Changes to a minibinder against a bacterial nucleotidyltransferase domain protein

The target is a bacterial polymerase beta nucleotidyltransferase domain-containing protein.

Target sequence: MNNQVRDRRREKFLNILQVNGVGLAYFLGSQKELGPARLRGETVEGKPDSDLDLGVVLLEHPLDYWEGQKLRQRLEEALAPLFAPLRLHLLLLEEENAHVQYAAIRGLQAYAVNEDFARRYRRRVLTLYGDWHSWWP

Starting minibinder sequence: NRLIRLIRRALRRRSFPRRVLRRLRRLLQQAEYSDRQVREYGRRVERARDEDDDDEFEQAFDAIIEYNRQVKKSAREAIRIILAA

Folding the sequences together gives this model.
């Protein structure tokens, strides 16, 4: 019974990401560990007025900015029930500054369409943020 | 910040009722403050890295994520209001 709930919740998560063209997802921020816990069906206690941050990379980022914002909102609305009572804050990582993107790759990888896609994104972020050892802009 | 620039543009180009305009200006100010904090903590991350201060590094990164969330909340609410008008 617990396995059925865990499998169904995680399955819904993956399906929503896949049908919306998401290539990669990370939990990040101070509550990042609660993301995987909720996907496993665990009851969680988040901080009051705090959000769970989920960063995604799209297989093909929309050229039109407003189309990107519509997709972000659709994704957030579709995914949010899976993480209640935590409030979900969805980020399109490629629209975020380098610090946020770097925080995401240091976070918890929740999904990748394939590992090569994840490795390419990670390399791009490390280039954008500079060599990890140098921390140059 | 693209969201902030879009809000500024709308406030310059469109007419809004006084109550709505006051609310939009307040939301814009909140987003701008939070965006400045993101940049300030970004500099602190770099300094903490140079000084090998792990505690400051982690604290500054946590602050970046929190203030970035505040930028998005304020700016998206303003955009929602603008689009509904």
């Amino acid at each position: 019974m617990n396995n059925q709930v865990r499998d169904r919740r995680r399955e819904k998560f993956l399906n929503i990401l896949q049908v919306n063209g998401v290539g990669l997802a990370y939990f990040l921020g101070s509550q990042k560990e609660l993301g995987p816990a909720r996907l496993r069906g665990e009851t969680v206690e988040g901080k009051p007025d705090s959000d769970l941050d989920l960063g995604v990379v799209l297989l093909e980022h929309p050229l039109d900015y407003w189309e990107g914002q519509k997709l972000r909102q659709r994704l957030e609305e579709a995914l949010a029930p899976l993480f209640a009572p935590l409030r979900l804050h969805l980020l399109l990582l490629e629209e975020e500054n380098a610090h946020v993107q770097y925080a995401a790759i240091r976070g918890l990888q929740a999904y990748a369409v394939n590992e090569d896609f994840a490795r390419r994104y990670r390399r791009r972020v490390l280039t954008l943020y500079g060599d990890w050892h140098s921390w140059w802009p | 910040n693209r969201l902030i620039r879009l809000i500024r543009r709308a406030l310059r180009r469109r007419s809004f009722p006084r109550r709505v305009l006051r609310r939009l200006r307040r939301l814009l100010q909140q987003a701008e403050y939070s965006d400045r904090q993101v940049r300030e903590y970004g500099r602190r991350v770099e300094r903490a890295r140079d000084e090998d201060d792990d505690d400051e590094f982690e604290q500054a990164f946590d602050a970046i994520i929190e203030y970035n969330r505040q930028v998005k909340k304020s700016a998206r609410e303003a955009i929602r209001i603008i689009l509904a008008a």

All structures and binding outcomes here are computed predictions, not measurements.

The first candidate changes the binder's R to L at position 2 and V to N at position 38, and is predicted to be deleterious. In the starting design, R2 on helix 1 rests against target Y65, while V38 on helix 2 only grazes target N97. The variant cannot be placed reliably, so no new contacts explain the result. The starting design remains the incumbent.

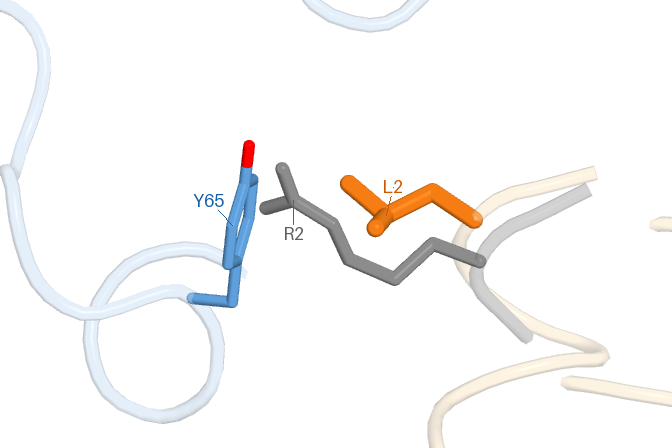
R to L at position 2 beside target Y65, with the old side chain gray, the new one orange and the target's residues blue. Each close-up shows one of several predicted models, with close polar atoms joined by dashes; the text goes by what most predictions agree on, which may be fewer bonds.

Changing R to F at position 2 together with R to Y at position 76 is also predicted to be deleterious. Binder R76, on helix 3, hydrogen bonds to target H89 but lies against the like-charged target R72. Tyrosine would remove that repulsion, yet the variant has no dependable pose, and both changes are dropped.

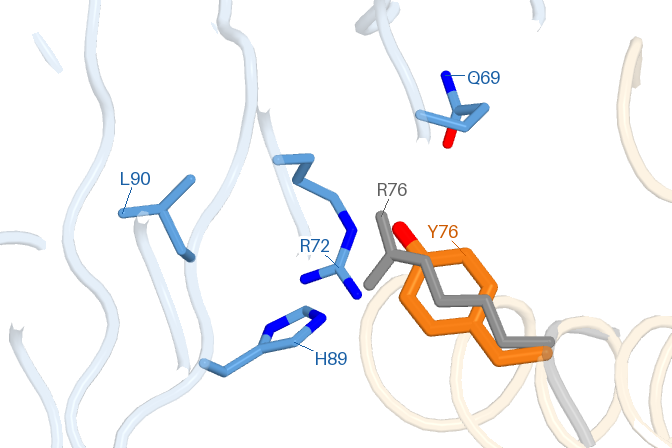
R to Y at position 76, overlaid on the earlier pose, with target Q69, R72, H89 and L90.

Next come V to T at position 38 and R to V at position 76, a pair predicted to be deleterious. Valine cannot make arginine's side-chain hydrogen bond to target H89, which may matter, but the binder's placement is again uncertain and neither change can be singled out.

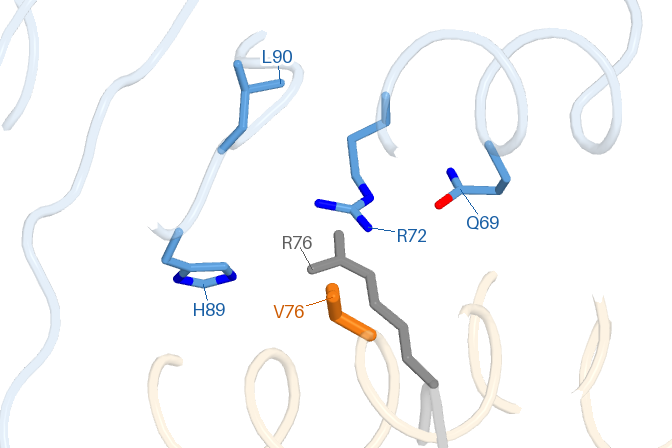
R to V at position 76, near target Q69, R72, H89 and L90.

A candidate with L to H at position 3 and E to D at position 46 is predicted to be beneficial. Binder L3 simply leaned on target Y65; histidine keeps that contact and adds a hydrogen bond. On helix 2, E46 had no stable partner, whereas the shorter aspartate hydrogen bonds to target H99 and Y129. Binder V45 and F57 also settle against target H99 and R106, respectively. Either change could be responsible, and both enter the new incumbent.

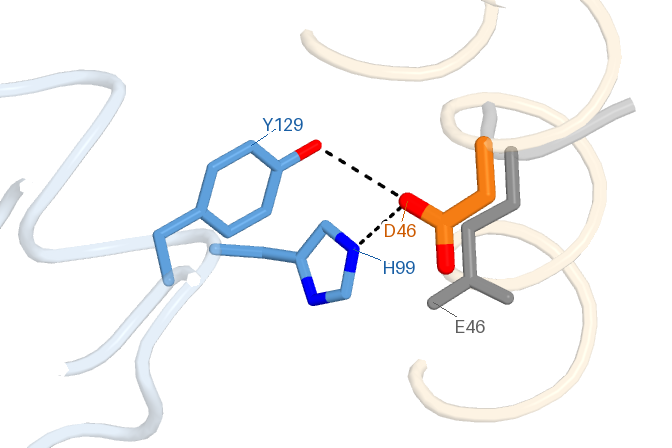
E to D at position 46, with target H99 and Y129.

On its own, K to N at position 72 is predicted to be strongly beneficial. This helix 3 residue stays against target H89 and trades a salt bridge with target E96 for a hydrogen bond. Helix 1 engages more fully: binder R2 forms a salt bridge with target E95, H3 hydrogen bonds to target E96, and A10 meets target W66. Some contacts lapse, including binder D46's bond to target H99. Perhaps the compact amide leaves room for H3 to share E96. The change is carried forward.

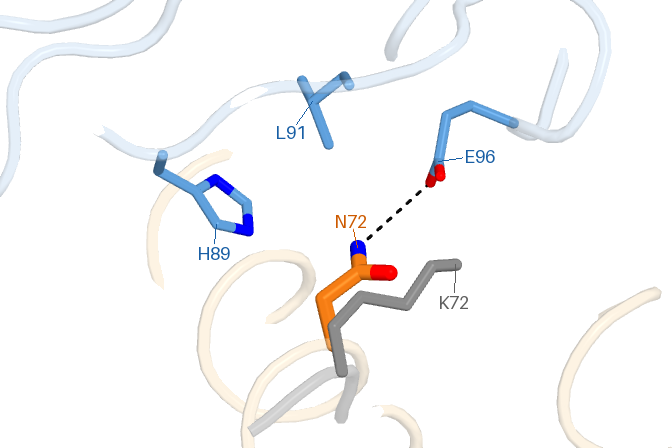
K to N at position 72, among target H89, L91 and E96.

For R to I at position 76, the predicted effect is deleterious. In the incumbent, this arginine forms a salt bridge with target E76 and hydrogen bonds to target H89 and the backbone of L90. Isoleucine retains only the packing against target R72. Escaping the like charge apparently does not repay the lost polar contacts, so arginine stays.

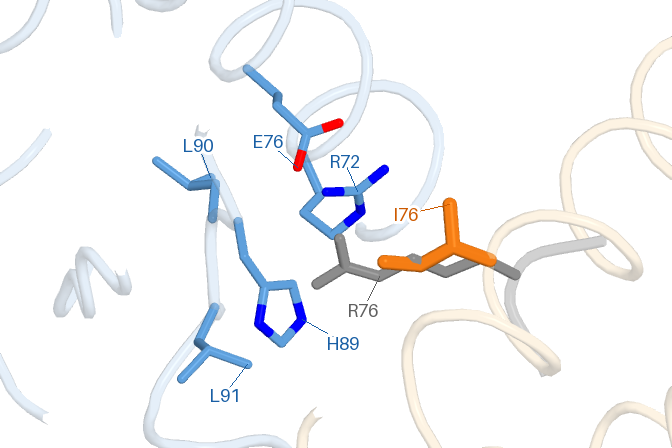
R to I at position 76, with target R72, E76, H89 and L90.

The combination of E to Q at position 58 and N to E at position 72 is predicted to be deleterious. On helix 3, E58 had a salt bridge with target R106, and glutamine finds no lasting partner. Binder E72 touches target H89 and L91 but puts a negative charge beside target E96, where asparagine offered a hydrogen bond. Binder N68 loses its bond to E96 too. Both changes look electrostatically costly, and neither is kept.

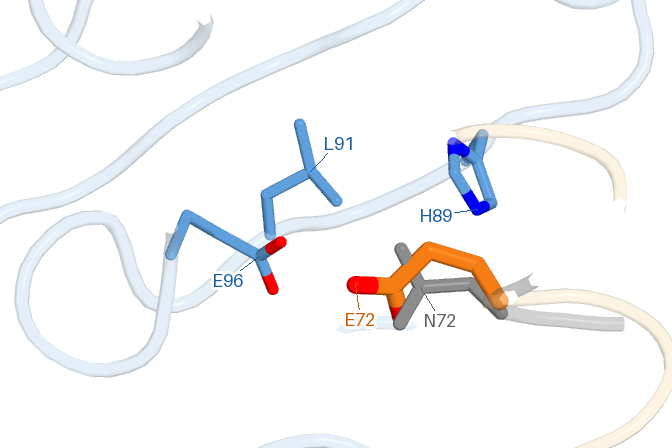
N to E at position 72, beside target H89, L91 and E96.

Changing D to F at position 46 and R to K at position 69 is predicted to be beneficial. By now binder D46 only brushes target H99 and Y129, and phenylalanine instead lays its ring against target H133. On helix 3, lysine preserves arginine's salt bridge with target D53 while giving up packing against target D51 and H89. Binder R2 gains packing with target E95, though N68 loses its bond to target E96. The credit cannot be divided, and this candidate becomes the incumbent.

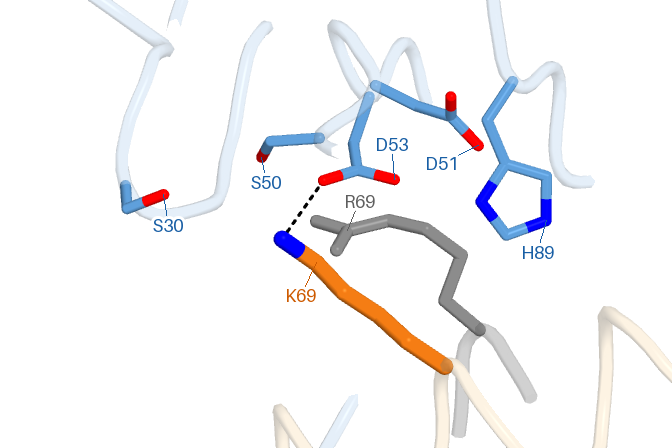
R to K at position 69, with target D51, D53 and H89.

The change of I to V at position 79 is predicted to be neutral. Both side chains sit on helix 3 against target W66 and Q69. Valine is a carbon smaller but shares isoleucine's branching at the beta carbon, which seems enough to preserve the fit. The incumbent keeps isoleucine.

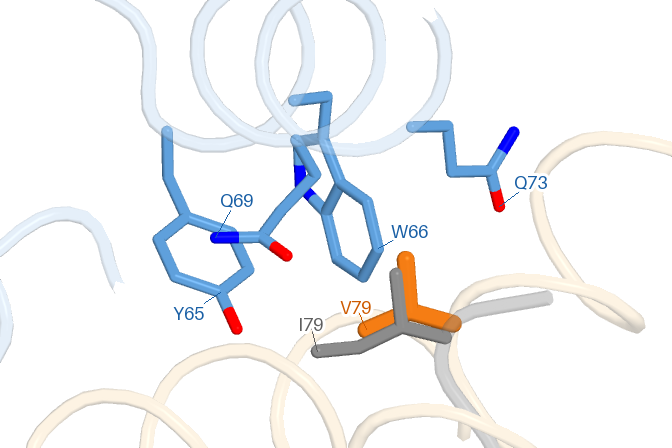
I to V at position 79, near target Y65, W66, Q69 and Q73.

With F to V at position 61 and N to R at position 72, the predicted effect is strongly deleterious. Binder F61, on helix 3, spans target H99, Y102 and A103, whereas valine reaches only A103. The new arginine forms a salt bridge with target E96, but the binder shifts and helix 1 loses its links to target E95 and E96. Those links were also absent with lysine at 72, so a long cation may compound the loss of the ring. The incumbent stands.

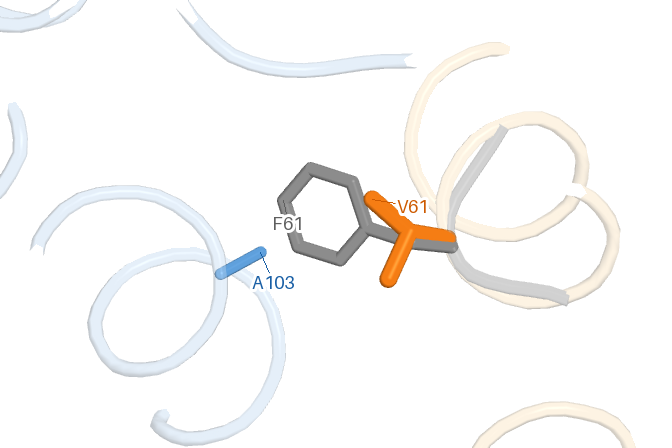
F to V at position 61 beside target A103, with the old binder overlaid on the new pose.

Another candidate pairs R to F at position 39 with I to Y at position 79, and is predicted to be strongly deleterious. Position 39, on helix 2, touches target W136 either way. Tyrosine at 79 keeps target W66 but loses Q69. Elsewhere, binder A10 leaves target W66, binder R76 loses its salt bridge with target E76, and binder E66 approaches the like-charged target D53. The bulky tyrosine is a plausible cause, though it is not tested alone. Neither change is retained.

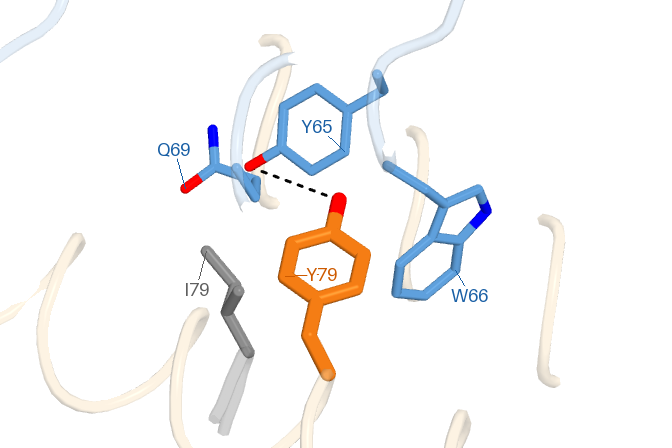
I to Y at position 79, with target Y65, W66 and Q69.

Taken alone, L to D at position 83 is predicted to be strongly deleterious. Near the end of helix 3, leucine covers target W66, Q69 and K70; aspartate touches only W66 and makes no salt bridge with K70. Binder H3 and A10 also lose their contacts with target E96 and W66, respectively. This patch seems to need nonpolar surface that a short carboxylate cannot supply, and leucine stays.

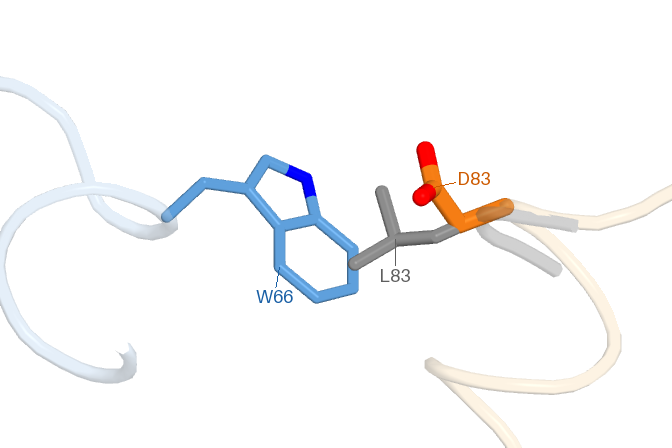
L to D at position 83 beside target W66, with the old binder superimposed on the new pose.

The change of I to L at position 79 is predicted to be strongly deleterious. Leucine contacts target Y65 and W66 instead of W66 and Q69, and the binder moves, losing the same helix 1 contacts and bringing its E66 near target D53. The two side chains are isomers, so shape is the likely issue. Given the valine and tyrosine results, the site appears to prefer beta branching. The incumbent is unchanged.

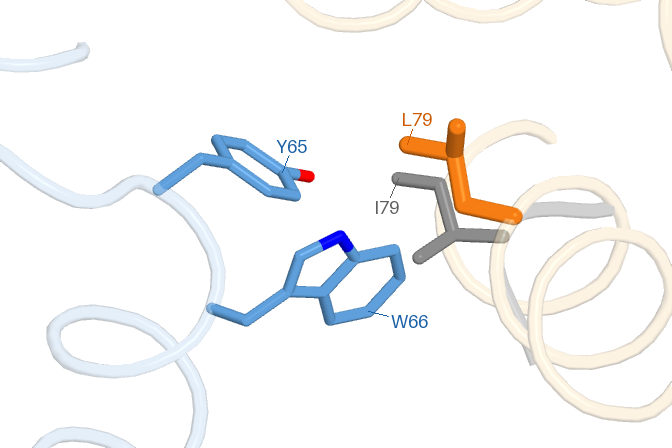
I to L at position 79 with target Y65 and W66, the old binder overlaid on the new pose.

Together, L to N at position 6 and R to E at position 76 are predicted to be beneficial. Position 6, on helix 1, lies against target Y65 before and after. At binder position 76, the charge reversal turns repulsion from target R72 into a salt bridge and keeps the hydrogen bond to target H89, although the former salt bridge with target E76 becomes a like-charge approach. Pairing with R72 may be the better trade, but the asparagine could contribute as well. Both changes pass into the incumbent.

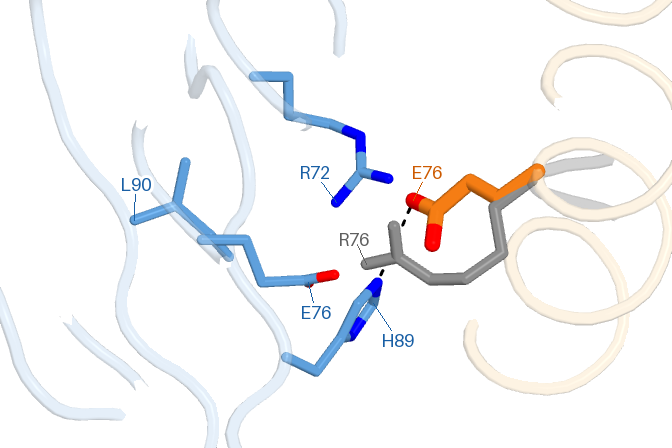
R to E at position 76, among target R72, E76, H89 and L90.

Changing F to A at position 46 is predicted to be neutral. The ring lies against target W132 and H133, while alanine only skims those residues and W136. That packing therefore seems dispensable in this design, a caution against crediting phenylalanine for the earlier gain. The incumbent retains F46.

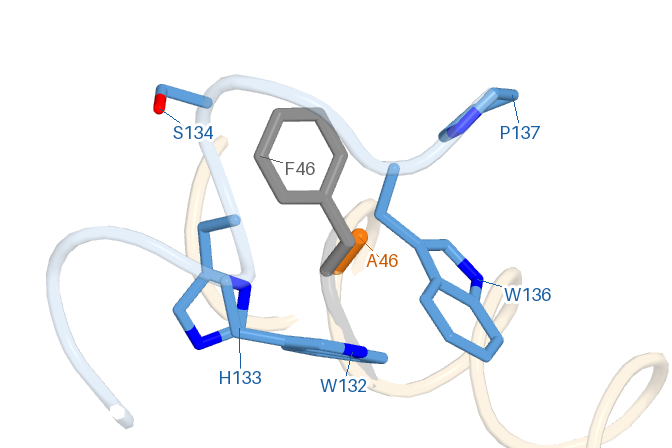
F to A at position 46, near target W132, H133 and W136.

A candidate carrying F to I at position 46 and R to P at position 80 is predicted to be deleterious. Isoleucine holds no consistent target contact, and position 80 only grazes target Q73 with either residue. Since alanine is tolerated at 46, suspicion falls on proline, which lacks a backbone amide hydrogen and may distort helix 3. In keeping with that, binder E76 and L83 lose packing against target H89 and Q69, respectively. Neither change is adopted.

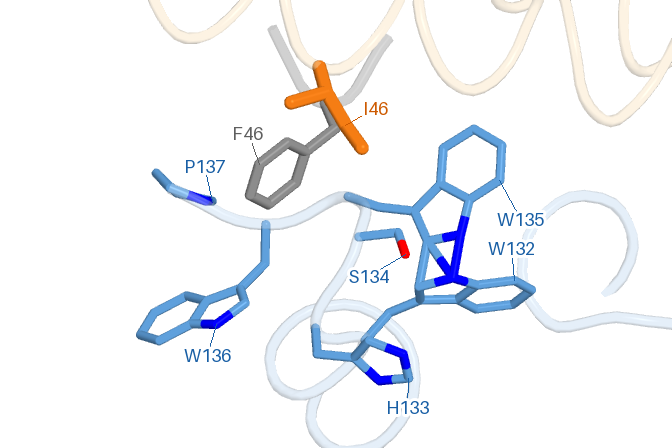
F to I at position 46, with target W132, H133, W135 and W136.

The best design overall is the incumbent carrying H3, N6, F46, K69, N72 and E76 in place of the starting residues. It is predicted to be far better than the start, and its interface is modelled with confidence.

Final sequence: NRHIRNIRRALRRRSFPRRVLRRLRRLLQQAEYSDRQVREYGRRVFRARDEDDDDEFEQAFDAIIEYNKQVNKSAEEAIRIILAA

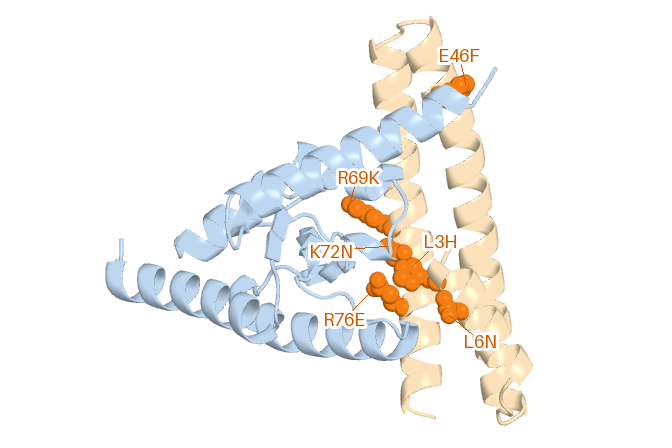
The whole final complex, with the target pale blue, the binder pale orange and side chains that differ from the start as orange spheres.

The predictions favor a binder whose helix 3 carries most of the interface, with nonpolar patches flanking a polar middle. At one end, they favor beta-branched isoleucine or valine at 79 and leucine at 83, against target W66 and Q69. At the other, binder F61, I64 and I65 cover the surface around target H99, although none is tested alone. In between, the clearest preference is for a small neutral amide at 72, hydrogen bonding to target E96. The favored design also pairs binder E58 with target R106, K69 with target D53, and E76 with target R72 and H89, though the evidence for these residues comes from paired changes.

Helix 1 supports this arrangement through R2, H3 and A10, which reach target Y65, W66, E95 and E96; some of these contacts disappear in every candidate predicted to be strongly deleterious. Position 46 on helix 2 is more forgiving, accepting alanine or phenylalanine. The predictions argue against leucine at 79, aspartate at 83, lysine at 72 and a purely nonpolar side chain at 76. Less certainly, they also disfavor other charged residues at 72, a large ring at 79, a small residue at 61 and proline within helix 3.